The target is the protein ApaG from Portibacter.

Target sequence: MSRFLIPDIVVKPKARYEQMHSFPHLSKFVHSYHIKIENQSEMVVQLISRHWFIVNGFGEVREVEGVGVIGKQPVIGPGEFYEYDSWSPINTEIGKMYGSFTMLNVGENQIFEVEVPEFKLNADHIAN

Starting binder sequence: PIRFHMTRAEAERMMREALREAERETGDREEAVRYVFQAAMILSSLLPGEDEEEIDKLFDFFT

Predicted starting complex, target first:
Amino acid sequence: MSRFLIPDIVVKPKARYEQMHSFPHLSKFVHSYHIKIENQSEMVVQLISRHWFIVNGFGEVREVEGVGVIGKQPVIGPGEFYEYDSWSPINTEIGKMYGSFTMLNVGENQIFEVEVPEFKLNADHIAN
Amino acid sequence: PIRFHMTRAEAERMMREALREAERETGDREEAVRYVFQAAMILSSLLPGEDEEEIDKLFDFFT
């Protein structure tokens, strides 16, 4: 197979500190994040799994891998998008998160990965 | 102090079932997700220290 086609998928994360769900005195700083997954290709794709790297203010890395997102493996048609909200607790006031989705090109029965751009997980008094 | 032990698979099953139940009761998936996540955060606040790694498995579902 000398020819290979990767669907053009764009992932747009946006995080927000959740003060009302955080316990700073217990070093629990909760963020919500909104993920928008845009299928800019002419192909049908399906989200299969996620792989996250969550980095705290000490540089410690926690990895999270799992099937789907919040129990879903959405199928995203050409020119369509899927959005969801998720949450990540970290043990510091400053952090960041990045990762990837494993996806299926349904028509080609081909697995591929989509990178999620890095985004900050900073508590409100730190966020600028 | 009570030690809390579960596999990642057990944690995932627990969270999926809790979410399914909450969604059935509320009729709104977003509200159900928020509710179950809040319950996990409260549990986490009651089990600090050496049980932290076990509690993290509950949060993996929501991350």
């Amino acid at each position: 197979m000398s020819r290979f086609l990767i669907p053009d998928i764009v992932v747009k994360p946006k995080a927000r500190y959740e003060q009302m769900h955080s316990f700073p005195h217990l070093s629990k700083f909760v963020h919500s994040y909104h993920i928008k997954i845009e299928n800019q290709s002419e192909m049908v794709v399906q989200l299969i799994s996620r792989h996250w790297f969550i980095v705290n203010g000490f540089g410690e890395v926690r990895e999270v891998e799992g099937v789907g997102v919040i129990g879903k493996q959405p199928v995203i048609g050409p020119g369509e998008f899927y959005e969801y909200d998720s949450w990540s607790p970290i043990n510091t006031e400053i952090g960041k998160m990045y990762g990837s989705f494993t996806m299926l090109n349904v028509g080609e029965n081909q697995i591929f990965e989509v990178e999620v751009p890095e985004f900050k997980l900073n508590a409100d008094h730190i966020a600028n | 102090p009570i030690r809390f032990h579960m596999t990642r698979a057990e944690a995932e099953r627990m969270m999926r079932e809790a979410l399914r139940e909450a969604e059935r009761e509320t009729g709104d998936r977003e509200e159900a997700v928020r509710y179950v996540f809040q319950a996990a955060m409260i549990l986490s606040s009651l089990l600090p220290g050496e049980d932290e790694e076990e509690i993290d498995k509950l949060f993996d579902f929501f991350t």

All structures described here, and all gains, losses and ties in affinity, are computed rather than measured.

The first variant, R29H/S45D, alters helix 2 of the starting binder, which serves as the reference. Arg29 hydrogen-bonds to the backbone of target Ile70 and lies against the like-charged Lys72, while Ser45 touches target Phe23. After these mutations, predicted affinity is on a par with the reference, which is retained. His29 preserves the hydrogen bond and Asp45 forms a salt bridge with target Lys28, but packing lost elsewhere on the helix may offset any benefit.

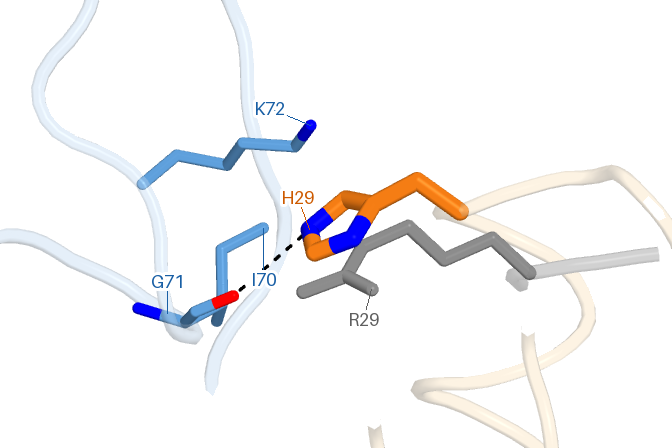
R29H near target Ile70, Gly71 and Lys72, with the old side chain gray, the new one orange and target residues blue. Dashes in these pictures mark polar contacts in a single prediction; a bond that most other predictions lack is treated as absent in the text.

F37W enlarges a helix 2 ring that rests on target Val30 and Trp87. Predicted binding resembles that of the reference, and Phe37 stays. The indole keeps both contacts and reaches target His21, so there appears to be room for a larger aromatic, though little reward.

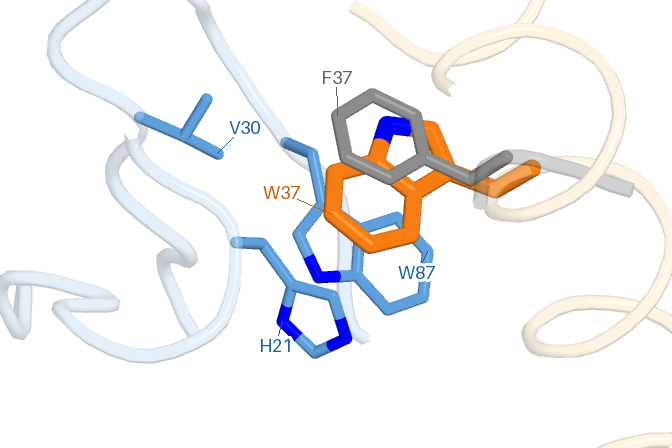
F37W with target His21, Val30 and Trp87.

F59L replaces a helix 3 ring that packs against target Pro89. The model suggests that this greatly enhances recognition, and the variant becomes the reference. Leu59 only grazes Pro89, but binder Phe37 and Met41 now reach that proline, and binder Glu52 pairs with target Lys28. The smaller side chain may let helix 2 settle more closely.

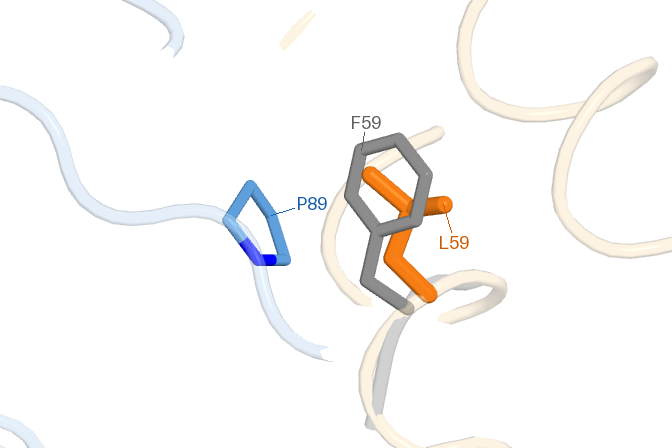
F59L beside target Pro89.

F62H alters a helix 3 residue whose ring lies on target Ile70 and whose backbone hydrogen-bonds to Ser86 and Trp87 on a target strand. With His62 in place, the binder is predicted to fall far short of the reference, and the mutation is dropped. No reliable bound arrangement emerges. The smaller, more polar ring is probably a poor partner for Ile70.

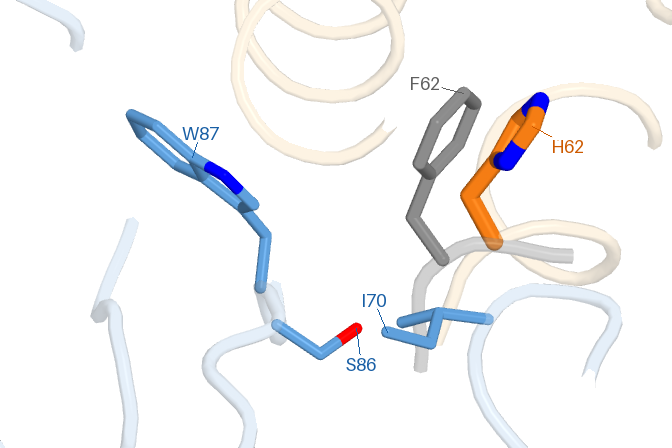
F62H with target Ile70, Ser86 and Trp87.

L59R/F62N changes both the light contact with target Pro89 and the ring on target Ile70. A large loss in affinity is predicted, so the reference stands. The binder cannot be placed with confidence. Both mutations put polar groups beside nonpolar target residues, and their effects cannot be separated.

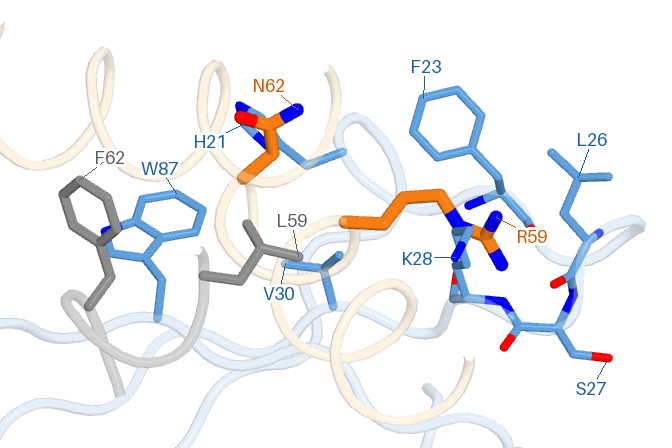
L59R/F62N laid onto the earlier design's pose, with target His21, Phe23, Leu26, Ser27, Lys28, Val30 and Trp87.

D60I removes a helix 3 carboxylate. Asp60 forms a salt bridge with target Arg62, touches Val64 and hydrogen-bonds through its backbone to Arg50. Computed binding is similar to that of the reference, which keeps Asp60. Ile60 retains only the backbone bond, suggesting that the salt bridge is dispensable, although new contacts elsewhere may compensate.

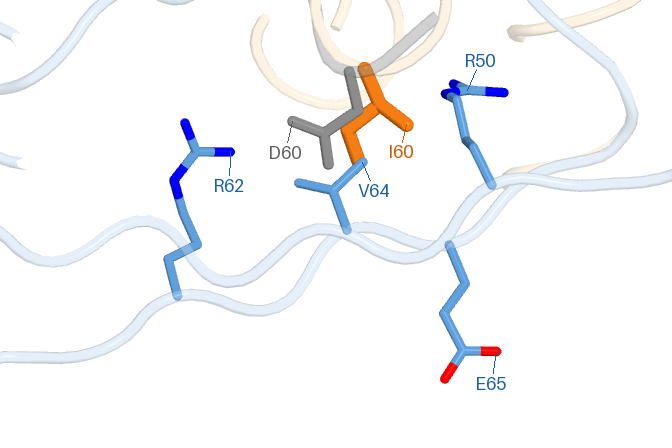
D60I with target Arg50, Arg62, Val64 and Glu65.

S44N/F62A changes Ser44 of helix 2, which hydrogen-bonds to target Lys28, and removes the ring from target Ile70. The model suggests that the pair severely hinders recognition, and it is discarded. The bound position is again uncertain. Loss of the ring is a plausible cause given F62H, but Asn44 is not tested alone.

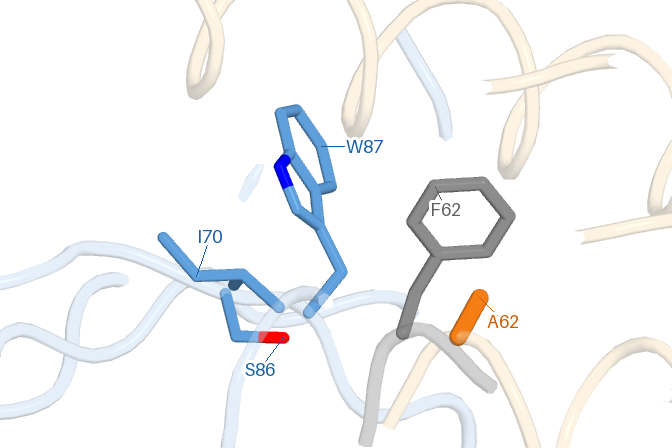
F62A with target Ile70, Ser86 and Trp87.

A11R/E30A alters Ala11 of helix 1, which has no persistent target contact, and Glu30 of helix 2, which sits near the like-charged target Asp85. With both in place, the binder is expected to match the reference, and neither is kept. Neither new residue engages the target steadily, so the repulsion from Asp85 seems minor.

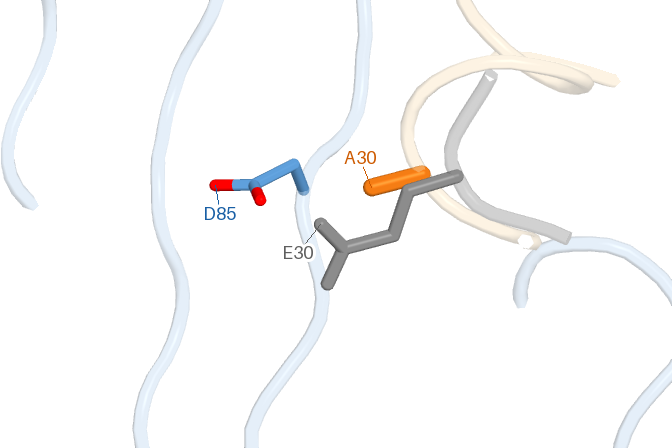
E30A beside target Asp85.

D60E/F62L lengthens the acid paired with target Arg62 and replaces the ring on target Ile70 with a branched chain. Affinity is predicted to fall relative to the reference, which stands. Both residues keep their backbone hydrogen bonds, but Glu60 loses the salt bridge and Leu62 misses Ile70. Since D60I tolerates loss of that bridge, the missing packing is the likelier cause.

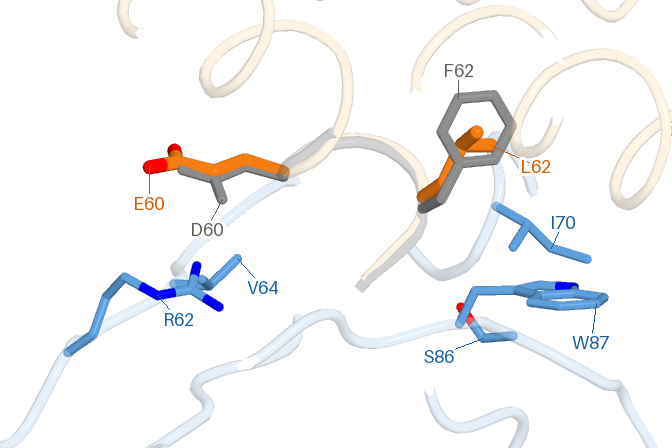
D60E/F62L with target Arg62, Val64, Ile70, Ser86 and Trp87.

R16Q neutralizes a helix 1 residue that brushes target Val67 and Gly71. Predicted binding is comparable to that of the reference, and Arg16 stays. Gln16 still skims Gly71, consistent with a peripheral position whose charge matters little.

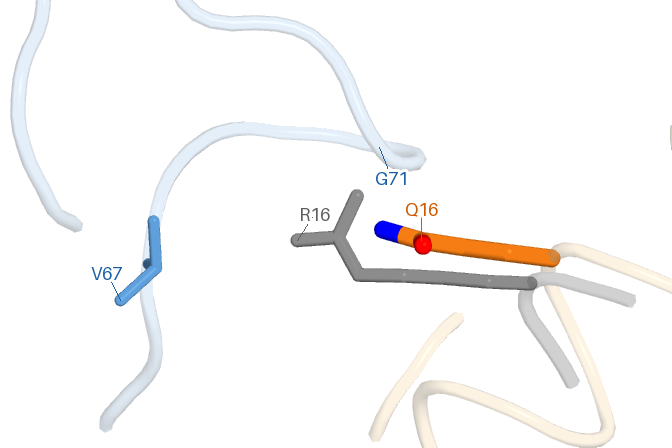
R16Q with target Val67 and Gly71.

R29N shortens the side chain that reaches the backbone of target Ile70 and lies along Lys72. The model suggests that this hinders recognition, and it is not adopted. Asn29 loses the hydrogen bond and scarcely meets Lys72. These contacts, both preserved by histidine, apparently outweigh relief of the charge repulsion.

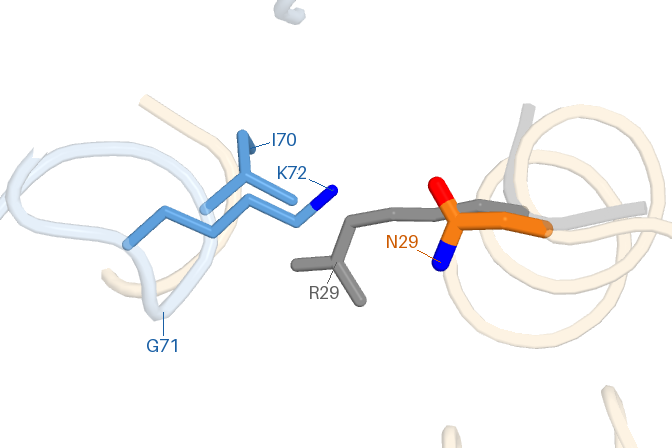
R29N with target Ile70, Gly71 and Lys72.

S45I/T63I replaces two small hydroxyl-bearing residues. Ser45 touches target Phe23, while the C-terminal Thr63 contacts target Val64 and Ser88 and hydrogen-bonds to Arg50 and Trp87. With these mutations, the binder is predicted to outperform the reference, and it takes over that role. Ile45 adds target Leu26. Ile63 keeps its backbone bond to Arg50 and nestles among target Trp52, Ile54, Val64, Ser88, Pro89 and Met97. Greater nonpolar burial probably outweighs the loss of hydrogen bonds, including those from binder Ser44 to target Lys28 and binder Phe62 to target Trp87. Neither mutation can be credited alone.

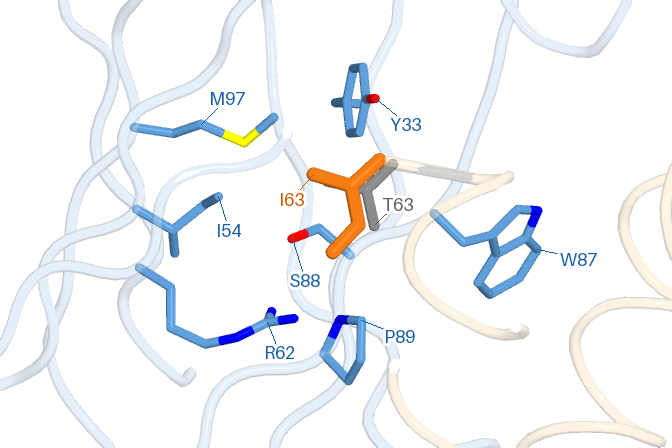
T63I with target Tyr33, Ile54, Arg62, Trp87, Ser88, Pro89 and Met97.

R16E/M41F reverses the charge of Arg16, now resting on target Gly71, and changes Met41 of helix 2, which lies against target Lys28, Val30 and Pro89. Predicted affinity remains level with the reference, and the pair is set aside. Glu16 meets Gly71 only lightly. Phe41 adds target Phe23 while binder Ile45 loses target Leu26, perhaps an even exchange.

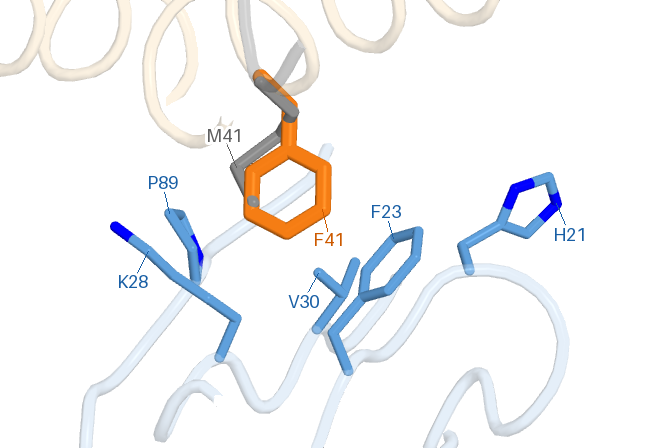
M41F with target His21, Phe23, Lys28, Val30 and Pro89.

D56N/F62Y neutralizes a helix 3 residue in marginal contact with target Arg62 and adds a hydroxyl to the ring on target Ile70. Computed binding trails far behind the reference, which is retained. Asn56 engages Arg62, but Tyr62 leaves Ile70 and binder Ile63 loses target Met97. The hydroxyl may displace the ring and disturb the C-terminus, although Asn56 could contribute.

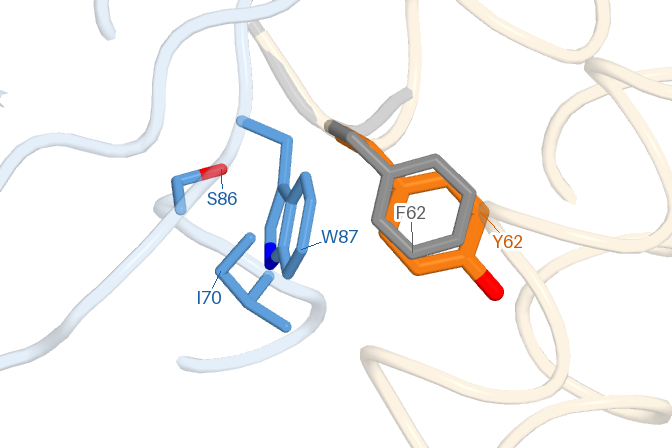
F62Y with target Ile70, Ser86 and Trp87.

E30A/M41F removes the acid near target Asp85 and again replaces the methionine on target Lys28, Val30 and Pro89. The model suggests that recognition is essentially unaffected, and the reference stays. Ala30 hardly contacts Asp85, and Phe41 adds target Phe23, this time with the Leu26 contact intact. The extra packing thus seems to bring little.

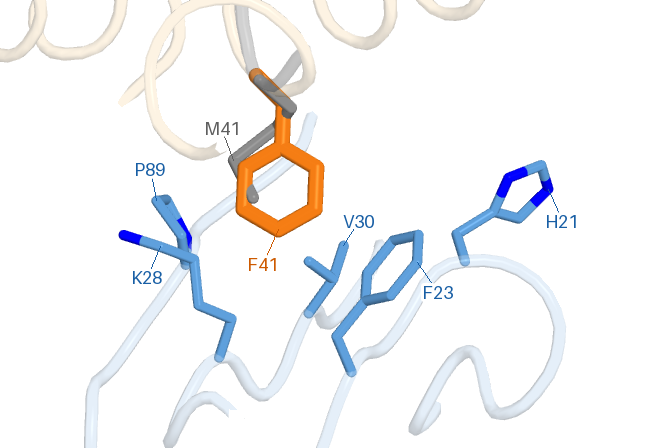
M41F in the E30A/M41F variant, with target His21, Phe23, Lys28, Val30 and Pro89.

R16Y/L19A alters helix 1, where Arg16 rests on target Gly71 and Leu19 grazes target Ile70. With these in place, the binder is predicted to underperform the reference by a wide margin, and both are dropped. Tyr16 only skims Gly71, Ala19 loses its contact, and binder Phe61 loses a backbone bond to target Arg50. These small changes do not explain the result; Leu19 may support the binder's own fold.

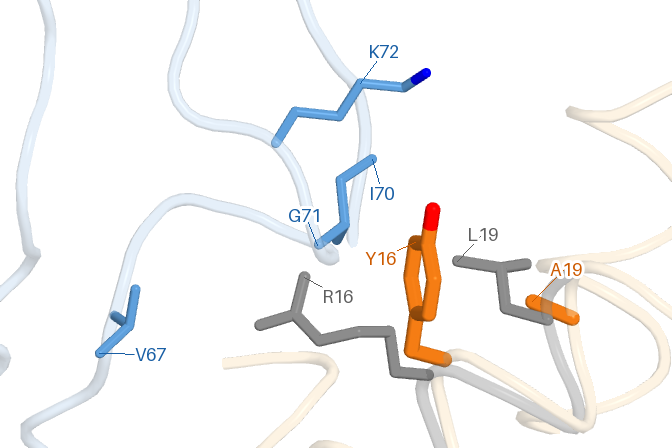
R16Y/L19A with target Val67, Ile70, Gly71 and Lys72.

R29W/F37M replaces the arginine at target Ile70 and Lys72, and the ring spanning target Val30, Trp87 and Pro89. A large drop in affinity is predicted, leaving the reference unchanged. Trp29 keeps the hydrogen bond to Ile70, but Met37 gives up Val30 and Pro89 for target Ser86, and binder Arg34 leaves target Trp87. Loss of the aromatic at position 37 or bulk at position 29 may shift helix 2.

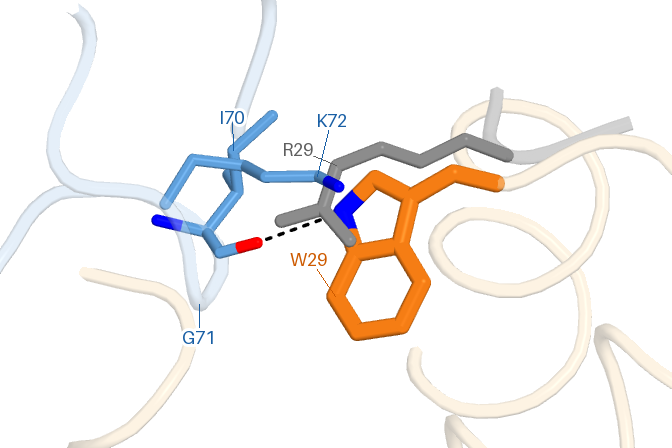
R29W with target Ile70, Gly71 and Lys72, the old binder laid onto the new pose.

The best design overall is F59L/S45I/T63I. It is predicted to bind far better than the starting binder, with a confidently modelled interface.

Final binder sequence: PIRFHMTRAEAERMMREALREAERETGDREEAVRYVFQAAMILSILLPGEDEEEIDKLLDFFI

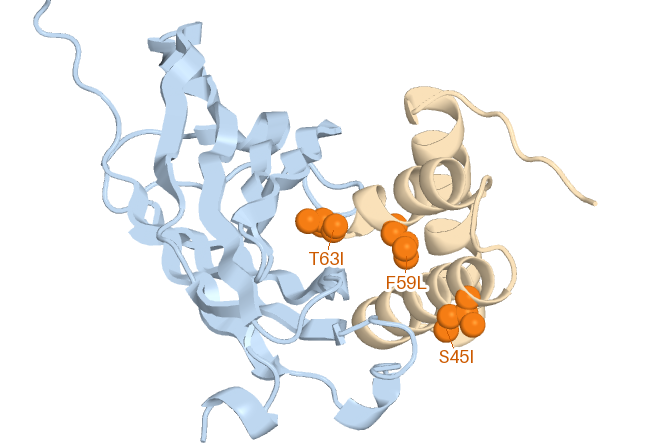
The final complex, with the target pale blue, the binder pale orange and side chains that differ from the start as orange spheres.

The predictions favor a binder that combines nonpolar packing with backbone hydrogen bonds from its residues 60 to 63 to target Arg50, Tyr33 and Ser86. Binder position 62 appears to need phenylalanine against target Ile70, since every variant replacing it fares worse, even those with leucine or tyrosine. Leucine is strongly preferred to phenylalanine at position 59. Isoleucines at 45 and 63 are favored as a pair, the first on target Phe23 and Leu26 and the second in the hydrophobic patch around target Trp52, Ile54 and Met97.

On binder helix 2, the predictions support an aromatic at 37 over target Val30 and Trp87, methionine or phenylalanine at 41, and arginine or histidine at 29 to reach the backbone of target Ile70. Charge at binder positions 16, 30 and 60 seems to matter little. The changes to avoid are replacing Phe62, shortening Arg29 to asparagine, and the pairs R16Y/L19A and R29W/F37M.